Target, an Smr domain-containing protein: MKIKTLDLHMVRHAYVDDKVREFLNFADLPVRIITGRSKQMREIVLAIINEYEYEFHFESAHNFGALIISDIKR

Starting nanobody: QVQLVESGGGLVQAGGSLRLSCAVSGRTENVVQYGWFRQAPGKEREFVAGINARSGSTYVADSAKGRFTISRDNAKNSVYLQMDSLKPEDTALYYCAAFVNVYSPGTGRPIIYEYWGQGTQVTVSS

The site spanned a target helix carrying Arg42, Glu43, Leu46, Ala47 and Asn50, a strand from Glu55 to Phe58, and a loop holding Phe64. The binder's CDR3 lay against the helix, CDR1 and CDR2 met the strand, and framework aromatics covered target Phe58 and Phe64. Numbering is sequential along each chain, with no antibody scheme applied.

Nothing was measured in the lab: all structures were computed, and each effect was judged from the predicted interface. Each mutant was built on the working design, the best so far, and compared with it.

Ile112Leu changed a CDR3 residue that packed against target Leu46 and Ala47 and made a backbone hydrogen bond with target Glu43. It probably impaired binding. The leucine touched target Leu46 and Asn50, but the Ala47 contact and the hydrogen bond were gone. Moving the branch point outward may have spoiled the close fit to the helix.

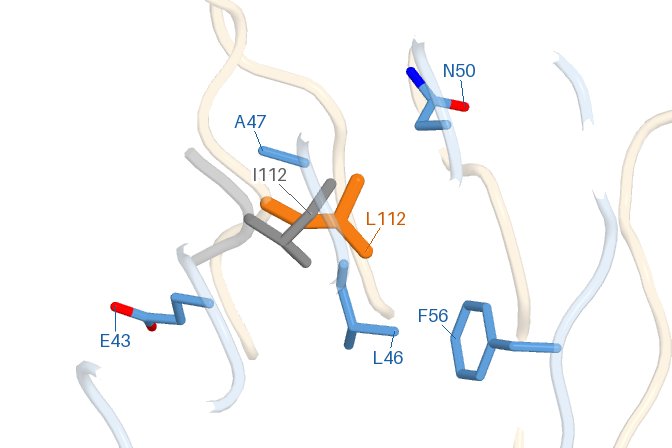
Ile112Leu near target Glu43, Leu46, Ala47 and Asn50, with the old side chain gray, the new one orange and target residues blue. These views use one predicted model apiece and draw its polar contacts as dashes; only those that persist from model to model count as bonds in the text.

Gln33Ile/Tyr59His/Phe99Ile altered three contacts with the target strand. Binder Gln33 had packed against Phe56 and hydrogen-bonded to its backbone, while binder Tyr59 lay on His57 and Phe99 on Phe58. With these swapped in, the binder ended up far weaker in the prediction. It could not be placed confidently, and no single edit could be blamed.

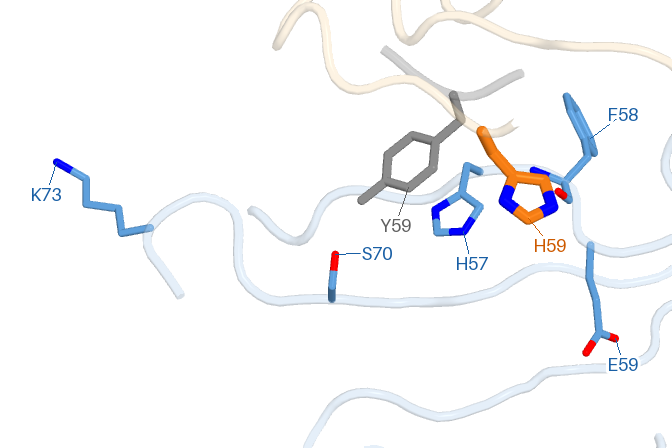
Tyr59His with target His57, Phe58, Glu59 and Ser70.

Ile111Val shortened a CDR3 residue that only grazed target Glu43 and Ala47. With it in place, predicted binding was about the same, and the edit was not kept. The valine still brushed Ala47, and the missing carbon seemed to have contributed little.

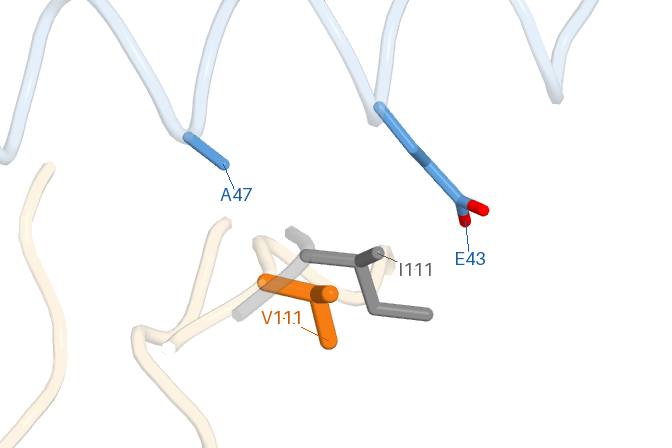
Ile111Val beside target Glu43 and Ala47.

Asn101Leu replaced a CDR3 amide in faint contact with target Asn50. By the model's reckoning, this mutant was a weaker binder than the working design. Its pose was uncertain. Leucine cannot hydrogen-bond through its side chain, which may have suited the polar neighbor poorly.

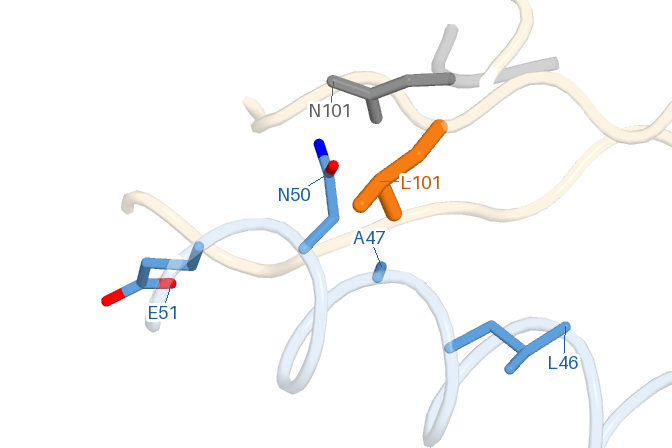
Asn101Leu laid onto the earlier design's pose, near target Leu46, Ala47, Asn50 and Glu51.

Ser57Tyr/Arg109Leu/Ile111Asn involved binder Ser57's hydrogen bond to target Glu55, Arg109's salt bridge with target Asp17, and Ile111's light touch on the helix. The combination probably weakened binding. The tyrosine merely skimmed Glu55, the leucine found no stable partner, and the asparagine brushed target Ala47. Binder Trp116 also left target Phe64. Losing two polar links was a plausible cause, though the edits were not separated.

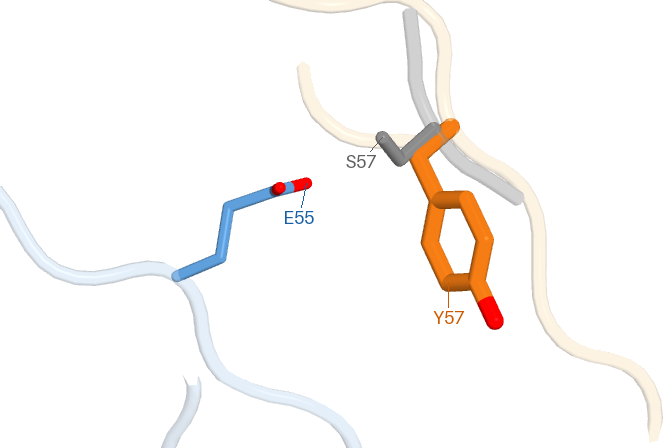
Ser57Tyr beside target Glu55.

Asn52Leu changed a CDR2 residue resting against target Glu55. The swap left a weaker binder in the model. The leucine still packed there, but it put a hydrocarbon beside a carboxylate, probably a poor match. Elsewhere, binder Asn101 gained a hydrogen bond to target Asn50, while binder Arg109 lost its salt bridge.

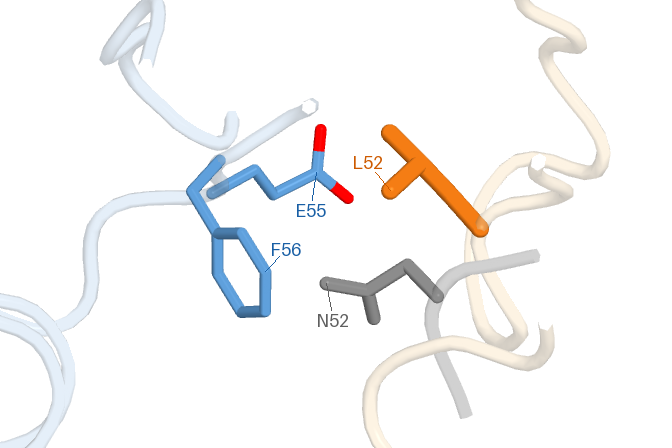
Asn52Leu with target Glu55 and Phe56.

Phe99Asn replaced the CDR3 ring that lay against target Phe58. With it in place, predicted binding was far weaker. No reliable pose emerged. Since this was a lone edit, it suggested that a small polar amide could not stand in for the ring on this hydrophobic patch.

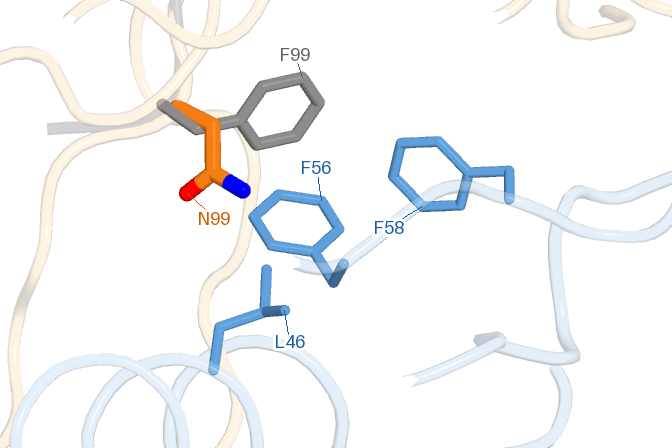
Phe99Asn laid onto the earlier design's pose, with target Leu46, Phe56 and Phe58.

Tyr59Lys/Pro110Leu/Ile112Arg changed the binder's contact with target His57, a proline just reaching target Ala47, and the isoleucine seated on the helix. The model judged this mutant a far weaker binder and could not settle its position. A long, charged arginine over target Leu46 and Ala47 was one possible cause among the three.

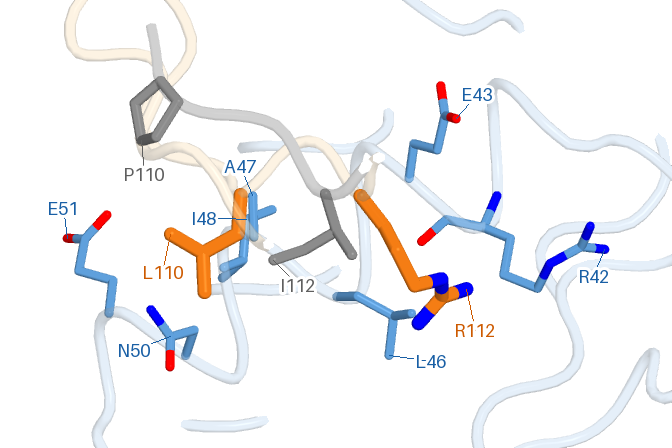
Ile112Arg and Pro110Leu laid onto the earlier design's pose, near target Glu43, Leu46, Ala47 and Asn50.

Gln33Asp/Tyr59Ser/Glu114Tyr altered the binder's contacts with target Phe56 and His57, along with Glu114, which packed against target Lys39 and formed a salt bridge with Arg42 despite sitting near the like-charged Glu43. These edits probably impaired binding severely. The complex was too uncertain to read contacts from. Aspartate lacks glutamine's hydrogen-bond donor, serine has no ring and tyrosine has no charge, so each could have contributed.

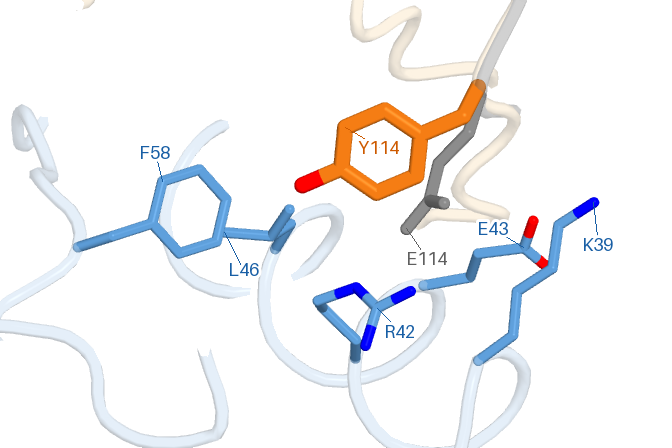
Glu114Tyr laid onto the earlier design's pose, with target Lys39, Arg42, Glu43 and Leu46.

Ser55Asp/Ser57Gly/Glu114Tyr changed two CDR2 serines hydrogen-bonded to target Glu55, and again the partner of target Arg42. With these swapped in, the binder came out far weaker in the prediction. It had no dependable placement. The aspartate may have repelled Glu55, and the tyrosine could not form the salt bridge, but neither effect was isolated.

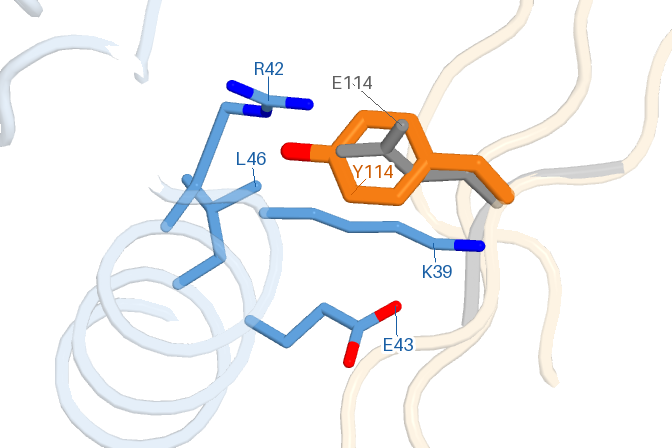
Glu114Tyr laid onto the earlier design's pose, beside target Lys39, Arg42, Glu43 and Leu46.

Ser57Arg/Pro110Tyr/Tyr113Thr replaced a serine hydrogen-bonded to target Glu55 and two CDR3 residues that grazed target Ala47 and Glu43, respectively. With all three in place, predicted binding was far stronger, and this became the working design. The new side chains made only faint contacts with the target: arginine with Glu55 and Ile72, tyrosine with Ala47, and threonine with Glu43. Binder Phe99 gained target Phe56, while binder Trp116 lost target Phe64. A positive charge near Glu55 may have helped, but the contacts did not explain so large a gain, and no edit could take the credit alone.

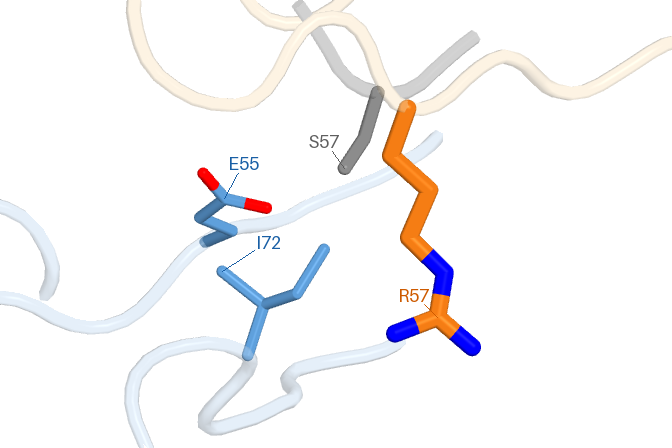
Ser57Arg with target Glu55 and Ile72.

Asn52Ser returned to the CDR2 residue packed against target Glu55. By the model's reckoning, the mutant was a stronger binder, and it became the working design. The serine hydrogen-bonded to Glu55, although binder Glu44 lost its salt bridge with target Arg37. Taken with the leucine result, this suggested that the carboxylate was best met here by a small donor.

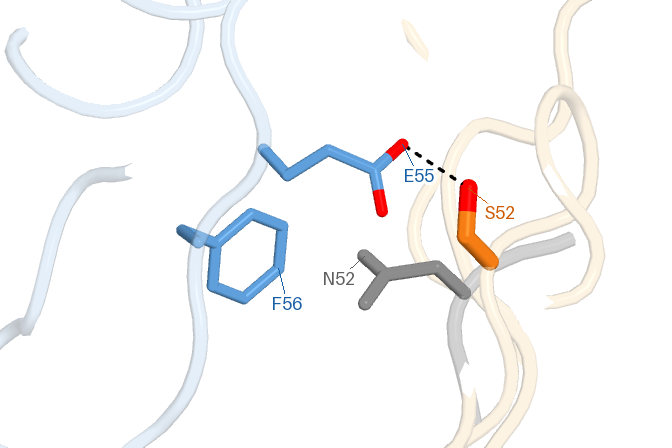
Asn52Ser with target Glu55 and Phe56.

Asn101Gln lengthened the binder amide that lightly touched target Ala47 and Asn50. It probably made no difference to binding and was not carried forward. The glutamine hydrogen-bonded to Asn50, and binder Thr113 to target Glu43. Such bonds may only have replaced ones to water, though an amide was evidently tolerated where leucine had not been.

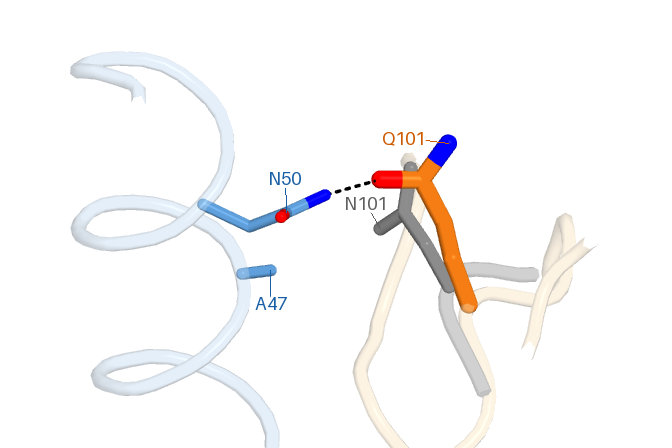
Asn101Gln beside target Ala47 and Asn50.

Ile112Asn put a polar group in place of the isoleucine that covered target Leu46 and Ala47 and bonded through its backbone to target Glu43. The binder ended up far weaker in the model. The asparagine touched all three, but the backbone bond disappeared, as did a hydrogen bond that binder Arg57 had by then formed with target Ser70. Burying an amide against nonpolar side chains was probably costly.

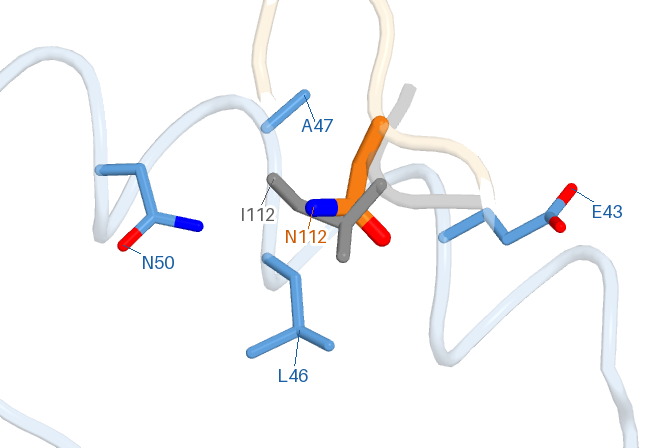
Ile112Asn with target Glu43, Leu46, Ala47 and Asn50.

Gln33His/Phe99Ile/Ile112Tyr changed the binder's link to the backbone of target Phe56, its ring on target Phe56 and Phe58, and its seat on the helix. With these in place, predicted binding was far weaker. The model found no convincing pose. Both the lost ring and the bulky tyrosine were plausible causes, given the single edits at those positions.

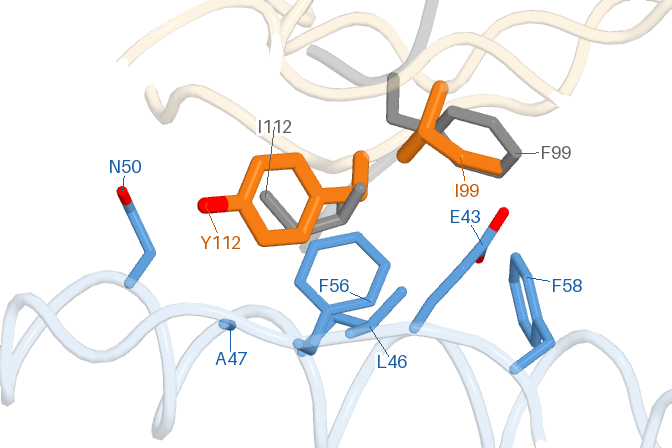
Ile112Tyr and Phe99Ile with target Glu43, Leu46, Ala47, Phe56 and Phe58.

Ile112Val trimmed one carbon from the binder residue on target Glu43, Leu46 and Ala47. The model rated this mutant a stronger binder, and it became the working design. Valine kept both the backbone bond and the packing, while binder Val32 gained target Phe56 and binder Thr113 hydrogen-bonded to Glu43. Like isoleucine, and unlike leucine or asparagine, valine branches at the beta carbon. That shape may have held the backbone in position, with the smaller size easing the fit.

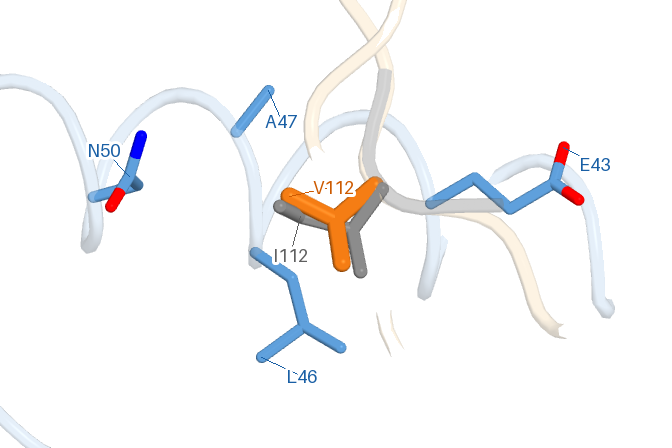
Ile112Val with target Glu43, Leu46, Ala47 and Asn50.

The best design overall carried Asn52Ser/Ser57Arg/Pro110Tyr/Val112 in place of the starting residues at those four positions, together with Tyr113Thr. It had a confidently modelled interface and was predicted to bind far better than the start.

Final nanobody: QVQLVESGGGLVQAGGSLRLSCAVSGRTENVVQYGWFRQAPGKEREFVAGISARSGRTYVADSAKGRFTISRDNAKNSVYLQMDSLKPEDTALYYCAAFVNVYSPGTGRYIVTEYWGQGTQVTVSS

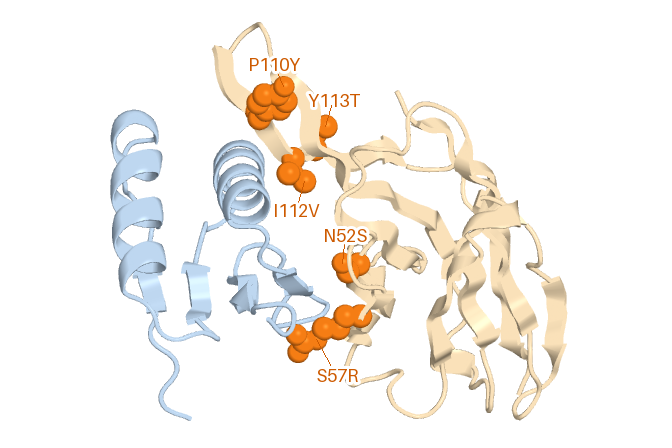
The final complex, with the target pale blue, the binder pale orange and side chains that differ from the start as orange spheres.

For this target, the predictions favored two hydrophobic anchors. One was a compact, beta-branched residue at binder position 112, best of all valine, covering target Leu46 and Ala47 while its backbone bonded to Glu43. The other was binder Phe99 against target Phe56 and Phe58, beside the untested framework residues Phe37 and Phe47.

Around these anchors, they favored polar partners: serine at binder position 52 for target Glu55, and an amide at 101 for target Asn50. Binder Arg57, Tyr110 and Thr113 were favored as a set. Binder Gln33, Ser55 and Tyr59 along the target strand, Arg109 facing target Asp17 and Glu114 facing target Arg42 looked worth keeping, though they were only ever changed in combinations. Binder position 111 accepted isoleucine or valine. The changes to avoid, by these predictions, were asparagine at either anchor and leucine at binder positions 52, 101 or 112.